# Tuning a minibinder against a recombinase catalytic domain

The surface this binder covers combines a helix bearing aromatic and charged side chains with a neighbouring serine-rich strand. It belongs to a resolvase/invertase-type recombinase catalytic domain-containing protein from Eubacteriales. Every verdict on binding comes from a computed assessment of a predicted structure, and nothing is measured.

Target sequence: MEKIKQAWIYCAIDAPEDTHGRLKEQFKRLYDYAEQGEFETIGSSSDCGSRPLMDRPGFRHFIEVAKKGRANVMLVINRNPLSYSSMQLAQIQAMAESLNVEIWSPQEGRIF

Starting 84-residue binder: MLSEAELIRRMERALPLIEGATSPDEALDYFFDLMFGGDDDGDARVFEPDDGRRRRIFRRMQRIIRRLRRRRRRRRRRRRRRRQ

All mutations are in the binder. Each mutant is made from, and compared with, the parent sequence, meaning the best design so far.

## 1. L28A, F32L and F47D

What happens when L28A and F32L in helix 2 join the loop mutation F47D?

The result is a large predicted loss. In the parent sequence, Leu28 and Phe32 together cover target Leu23, Lys24, Phe27, Lys28 and Tyr31, while the backbone of binder Phe47 pairs with target Ser44. The mutant cannot be placed reliably, so its contacts are unknown. Lost hydrophobic surface is a plausible cause.

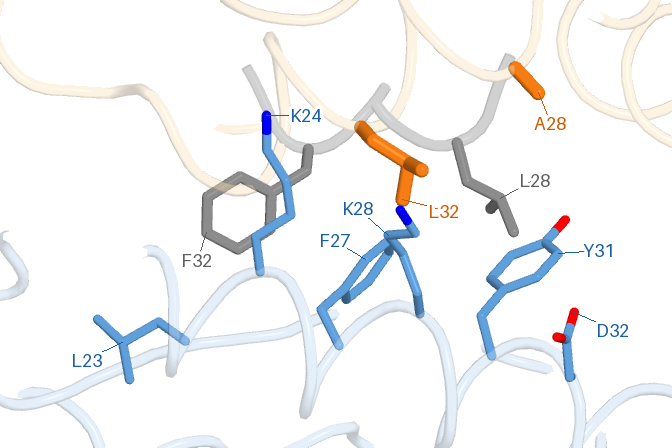
F32L and L28A, overlaid on the parent's pose near target Phe27 and Tyr31, with old side chains gray, new ones orange and target residues blue. Dashes in these pictures mark polar contacts in a single prediction; the discussion ignores those that don't recur across predictions.

## 2. D41N and R69L

How does the binder fare with D41N in the loop and R69L in helix 3?

Predicted affinity increases, and this mutant becomes the parent sequence. Binder position 69 trades a salt bridge with target Asp32 for packing against Asp32 and Glu35, whose side-chain carbons can accommodate leucine. Position 41 has no lasting contact either way. Elsewhere, binder Gln62 gains hydrogen bonds to target Tyr31 and Thr41. R69L looks the likelier contributor, but it is not tested alone.

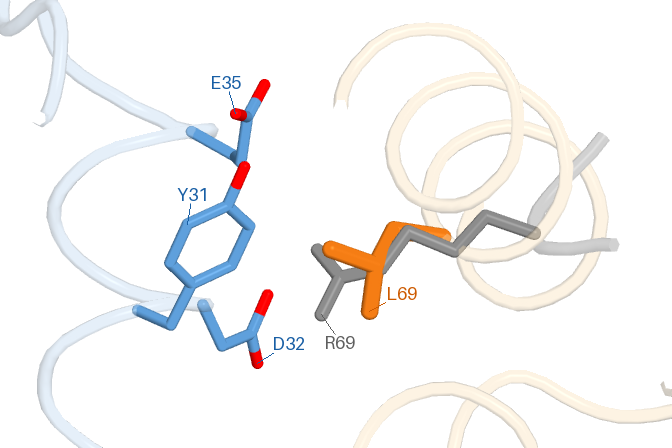
R69L beside target Tyr31, Asp32 and Glu35.

## 3. F31L and R72D

Do F31L in helix 2 and R72D in helix 3 shift the prediction?

It stays about level, and neither mutation is kept. Binder Leu31 rests against target Phe27 and Tyr31 as phenylalanine does, suggesting that a ring is optional here. Binder position 72 gives up its salt bridge to target Asp32 at no evident net cost.

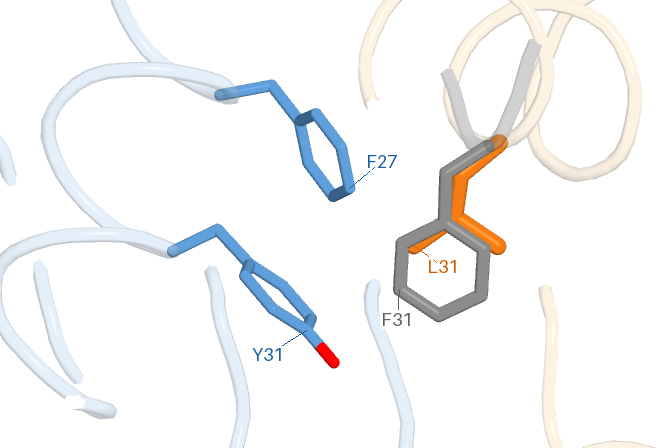
F31L next to target Phe27 and Tyr31.

## 4. D29S, A44G and Q62K

What follows from combining D29S in helix 2, A44G in the loop and Q62K in helix 3?

Predicted affinity is essentially unchanged, so the parent sequence stays. Binder Ser29 replaces salt bridges to target Lys24 and Lys28 with packing and a hydrogen bond. Binder Gly44 leaves target Pro57 and bonds to the backbone of target Ser46, while binder Lys62 pairs with target Glu40. These exchanges may cancel out.

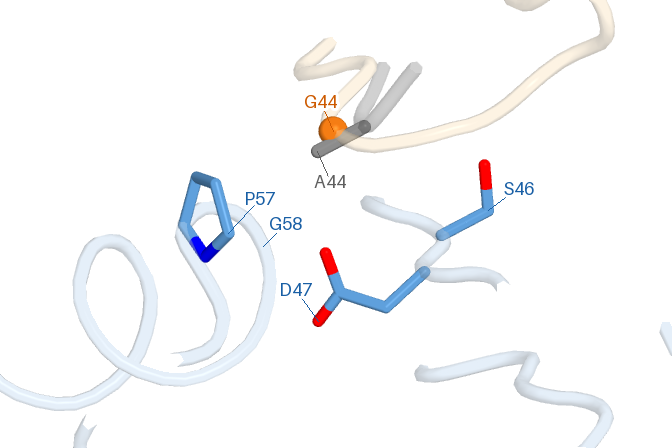
A44G with target Ser46 and Pro57.

## 5. F31I, F32Y and P49L

Where does a mutant carrying F31I, F32Y and the loop mutation P49L land?

It scores far below the parent sequence. Both helix 2 positions keep their partners, and binder Leu49 even adds contacts with target Ile42 and Arg70. However, binder Gln62 loses its hydrogen bonds to target Tyr31 and Thr41. Isoleucine's branching, tyrosine's hydroxyl or a looser loop might disturb the fit, but the contacts give no clear explanation.

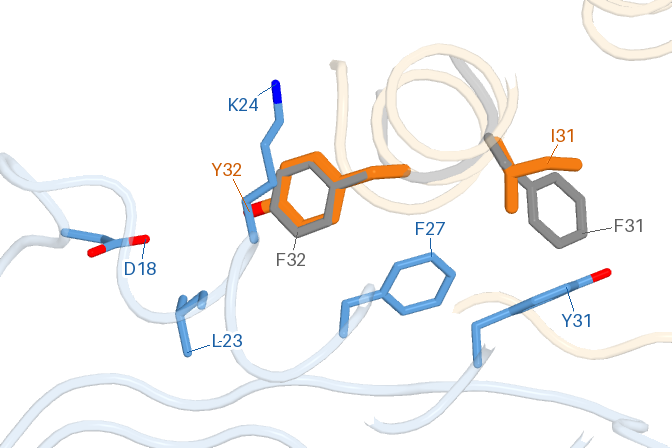
F32Y and F31I among target Leu23, Lys24, Phe27 and Tyr31.

## 6. Q62K and R76A

What do Q62K and R76A, both in helix 3, do together?

The prediction is roughly a tie, and the parent sequence is retained. Binder Lys62 keeps the hydrogen bond to the backbone of target Thr41 and exchanges the one to target Tyr31 for a salt bridge with Glu40, apparently an even trade. Binder position 76 has no stable partner before or after.

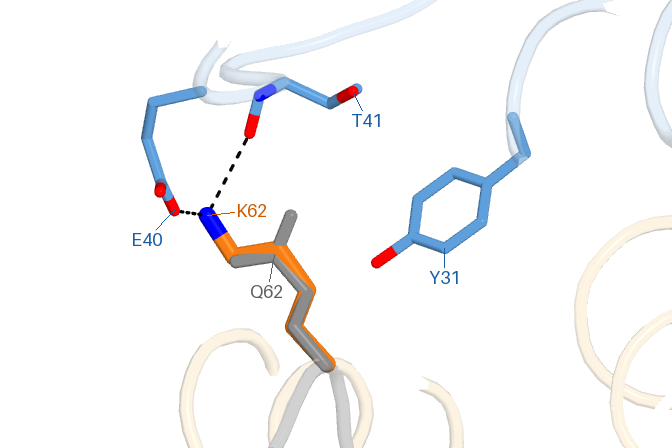
Q62K near target Tyr31, Glu40 and Thr41.

## 7. F32D and V46N

How does the interface respond to F32D with the loop mutation V46N?

Predicted affinity decreases sharply, and the mutant is set aside. Binder position 32 no longer reaches target Leu23, and binder position 46 lets go of target Trp8 and Ser45, keeping only His61. Both mutations put polar groups where nonpolar ones pack, and shedding water from such groups is probably costly. Either could dominate.

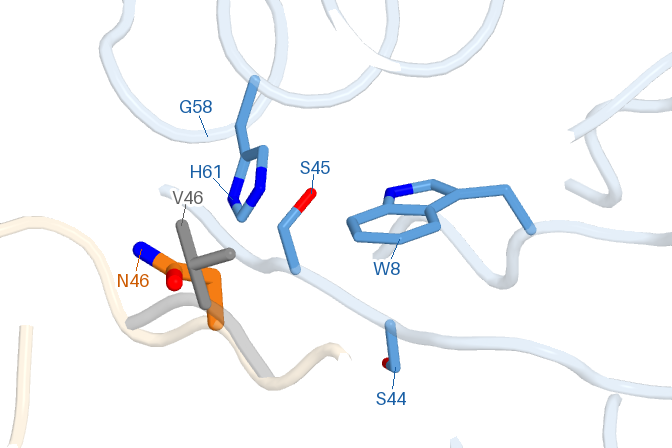
V46N with target Trp8, Ser45 and His61.

## 8. Q62L and R66K

What is the effect of Q62L and R66K in helix 3?

This pair comes out far behind in the prediction. Binder Leu62 leans on target Tyr31, but its side chain cannot hydrogen-bond to that residue or to target Thr41. Binder Lys66 still touches target Glu35 yet loses the salt bridge. This patch seems to need well-placed polar groups, and lysine may lack arginine's reach.

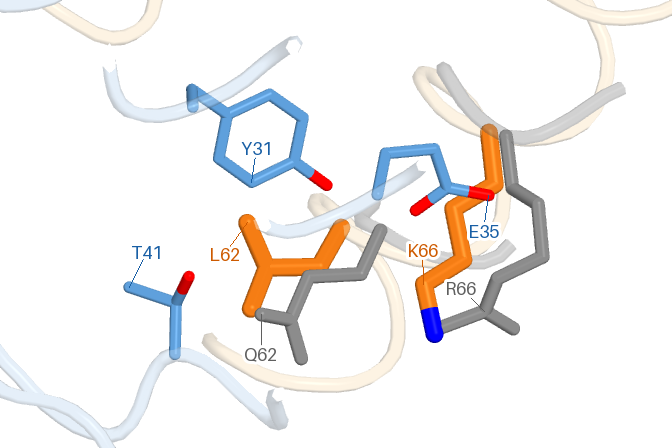
Q62L and R66K facing target Tyr31, Glu35 and Thr41.

## 9. M35Q and R59K

Does anything change with M35Q in helix 2 and R59K in helix 3?

The mutant scores about even with the parent sequence and is not adopted. Binder Gln35, similar in length to methionine, stays against target Phe27 and adds a hydrogen bond to target Ser44. Binder Lys59 gains a salt bridge with target Glu40. These new bonds may only repay the cost of displacing water.

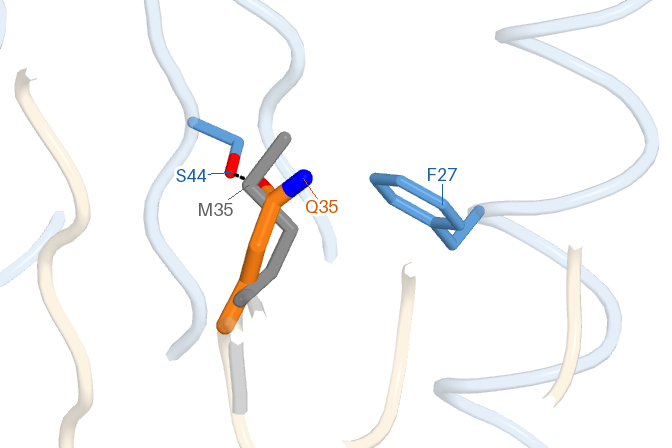
M35Q alongside target Phe27 and Ser44.

## 10. I65M and R66W

How do the adjacent helix 3 mutations I65M and R66W fare?

They bring a large predicted loss. Binder Met65 lies on target Tyr31, as isoleucine does. Binder Trp66 contacts target Tyr31 and Glu35 and hydrogen-bonds to the tyrosine, but cannot form arginine's salt bridge. Although binder Arg73 now pairs with Glu35, the missing bridge from position 66, or the added bulk, may matter more.

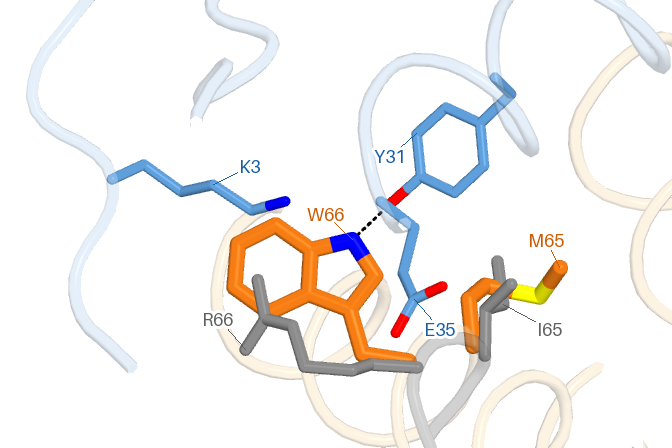
R66W and I65M near target Tyr31 and Glu35.

## 11. M1G, F31L and Q62K

What happens when M1G, at the binder's N-terminus, accompanies F31L and Q62K?

The mutant comes out ahead in the prediction, and all three mutations enter the parent sequence. Binder position 1 loses a glancing contact with target His61, binder Leu31 holds target Phe27 and Tyr31, and binder Lys62 again bridges to target Glu40. Binder Met35 and Phe58 also settle against target Ser44 and Thr41, respectively. F31L and Q62K each appear in earlier ties, so the gain could reflect M1G or the combination.

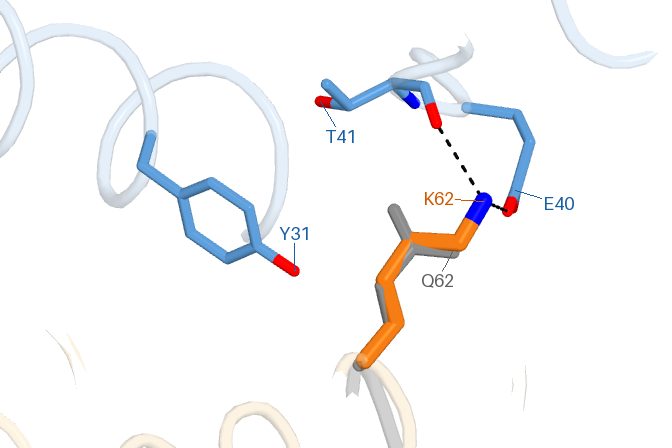
Q62K with target Tyr31, Glu40 and Thr41.

## 12. D25N and G42P

How does the new parent sequence take D25N in helix 2 and G42P in the loop?

Predicted affinity holds steady, and neither mutation is carried forward. Binder Asn25 hydrogen-bonds to target Lys28 in place of a salt bridge, which appears an adequate substitute. Binder Pro42 only grazes target Pro16 and Cys48, whereas glycine has no regular contact.

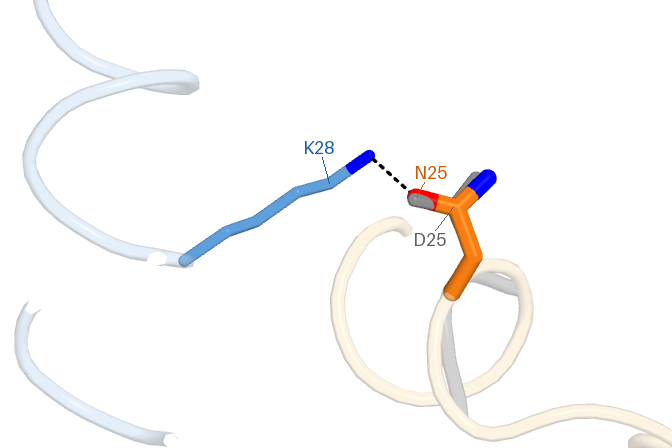
D25N beside target Lys28.

## 13. L31A and F32V

What comes of pairing L31A with F32V in helix 2?

A steep predicted loss follows. Binder Ala31 falls short of target Phe27 and Tyr31, and binder Val32 keeps target Lys24 and Phe27 but misses Leu23. Binder Phe36 also shifts from target Ser44 and Ser45 to Phe27. The smaller side chains probably leave the hydrophobic patch underfilled.

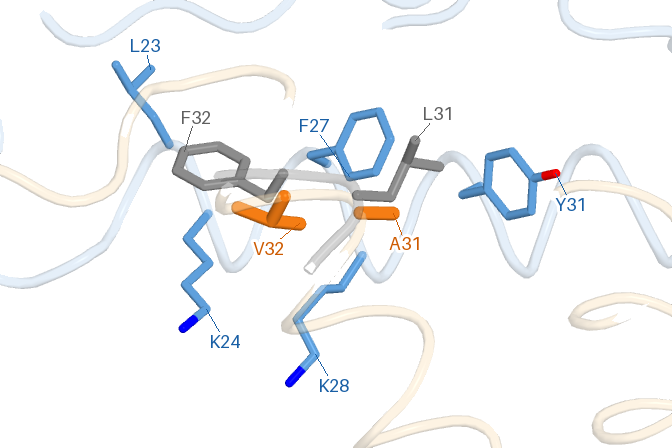
F32V and L31A facing target Leu23, Lys24, Phe27 and Tyr31.

## 14. D25E, L31I and R66L

Where do D25E, L31I and R66L leave the design?

It scores far below the parent sequence. Binder Glu25 and Leu66 merely brush target Lys28 and Glu35, respectively, and the salt bridges from both positions disappear. Binder Ile31 retains target Phe27 but loses Tyr31, perhaps because it branches closer to the backbone than leucine. Any of the three could contribute.

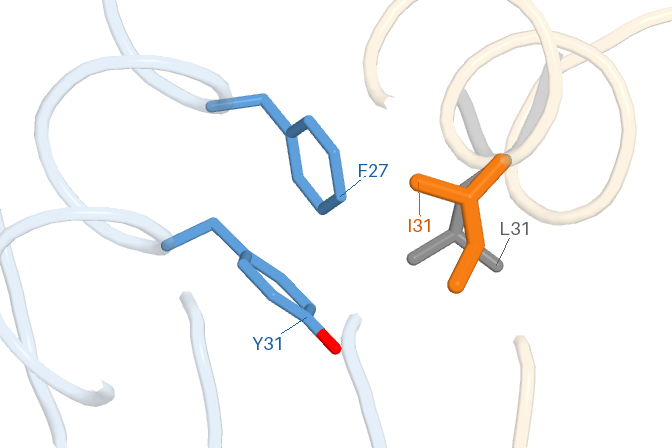
L31I next to target Phe27 and Tyr31.

## 15. D25N, D29S and R45A

What if D25N, D29S and the loop mutation R45A neutralize three charges at once?

There is no appreciable predicted gain or loss, so the parent sequence stands. Binder Asn25 and Ser29 both hydrogen-bond to target Lys28 instead of forming salt bridges. Binder Ala45 preserves the backbone hydrogen bond with target Ser46, which does not involve the arginine side chain.

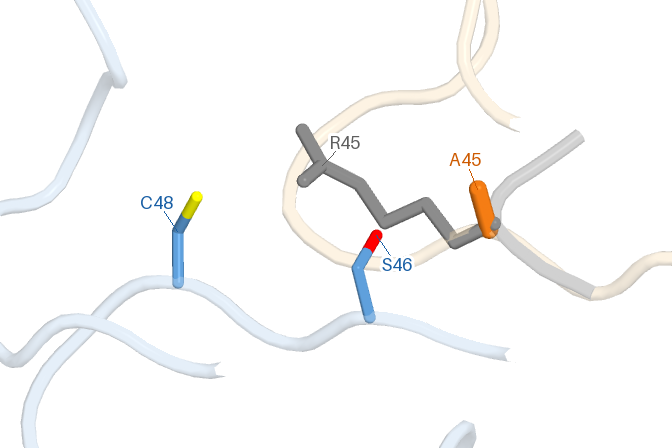
R45A near target Ser46 and Cys48.

## 16. F32A, V46P and R66Q

How does a mutant with F32A, V46P and R66Q compare?

Predicted affinity decreases. Binder Ala32 loses target Leu23, binder Pro46 loses target Trp8 and Ser45, and binder Gln66 lacks the salt bridges to target Glu35 and Glu40. The backbone bond from binder Arg45 to target Ser46 also goes, possibly because proline reshapes the loop. The contacts do not explain why this loss is milder than others involving these positions.

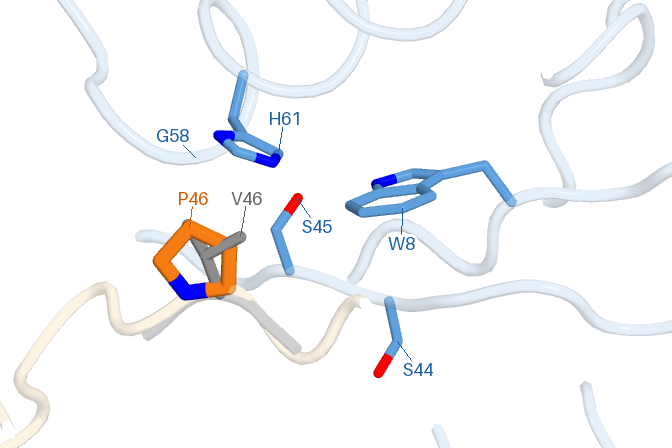
V46P with target Trp8, Ser45 and His61.

## The resulting design

Mutant 11 is the best overall. It carries M1G, F31L, D41N, Q62K and R69L, and comes out far ahead of the starting binder in the prediction, with a confidently modelled interface.

Final sequence: GLSEAELIRRMERALPLIEGATSPDEALDYLFDLMFGGDDNGDARVFEPDDGRRRRIFRRMKRIIRRLLRRRRRRRRRRRRRRQ

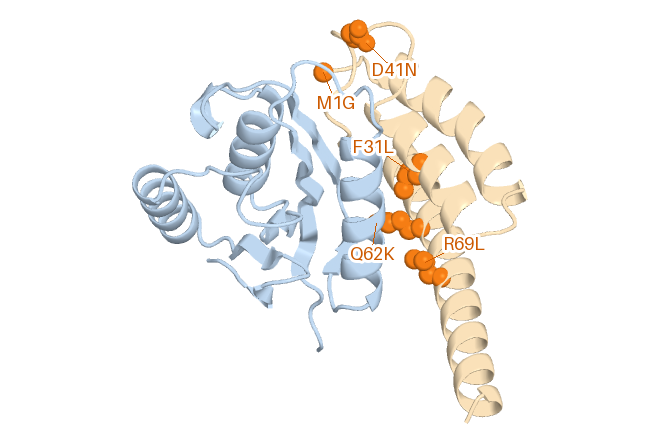
The whole final complex, with the target pale blue, the binder pale orange and side chains that differ from the start as orange spheres.

## What this target wants

The predictions favor substantial hydrophobic side chains over target Leu23, Phe27 and Tyr31: on the binder, leucine at 28, leucine or phenylalanine at 31, and phenylalanine at 32. In the loop, they favor binder Val46 against target Trp8, flanked by backbone hydrogen bonds to target Ser44 and Ser46.

In helix 3, the preferred pattern is glutamine or lysine at binder position 62 to bond with target Thr41, arginine at 66 to pair with target Glu35, and probably leucine at 69. Charges at binder positions 25, 29, 45 and 72 appear more negotiable.

The predictions argue against replacing binder Phe32, Val46 or Arg66, and against alanine or isoleucine at 31 or leucine at 62. Every mutant with such a change falls behind, although each carries other mutations too, so the individual costs remain inferences.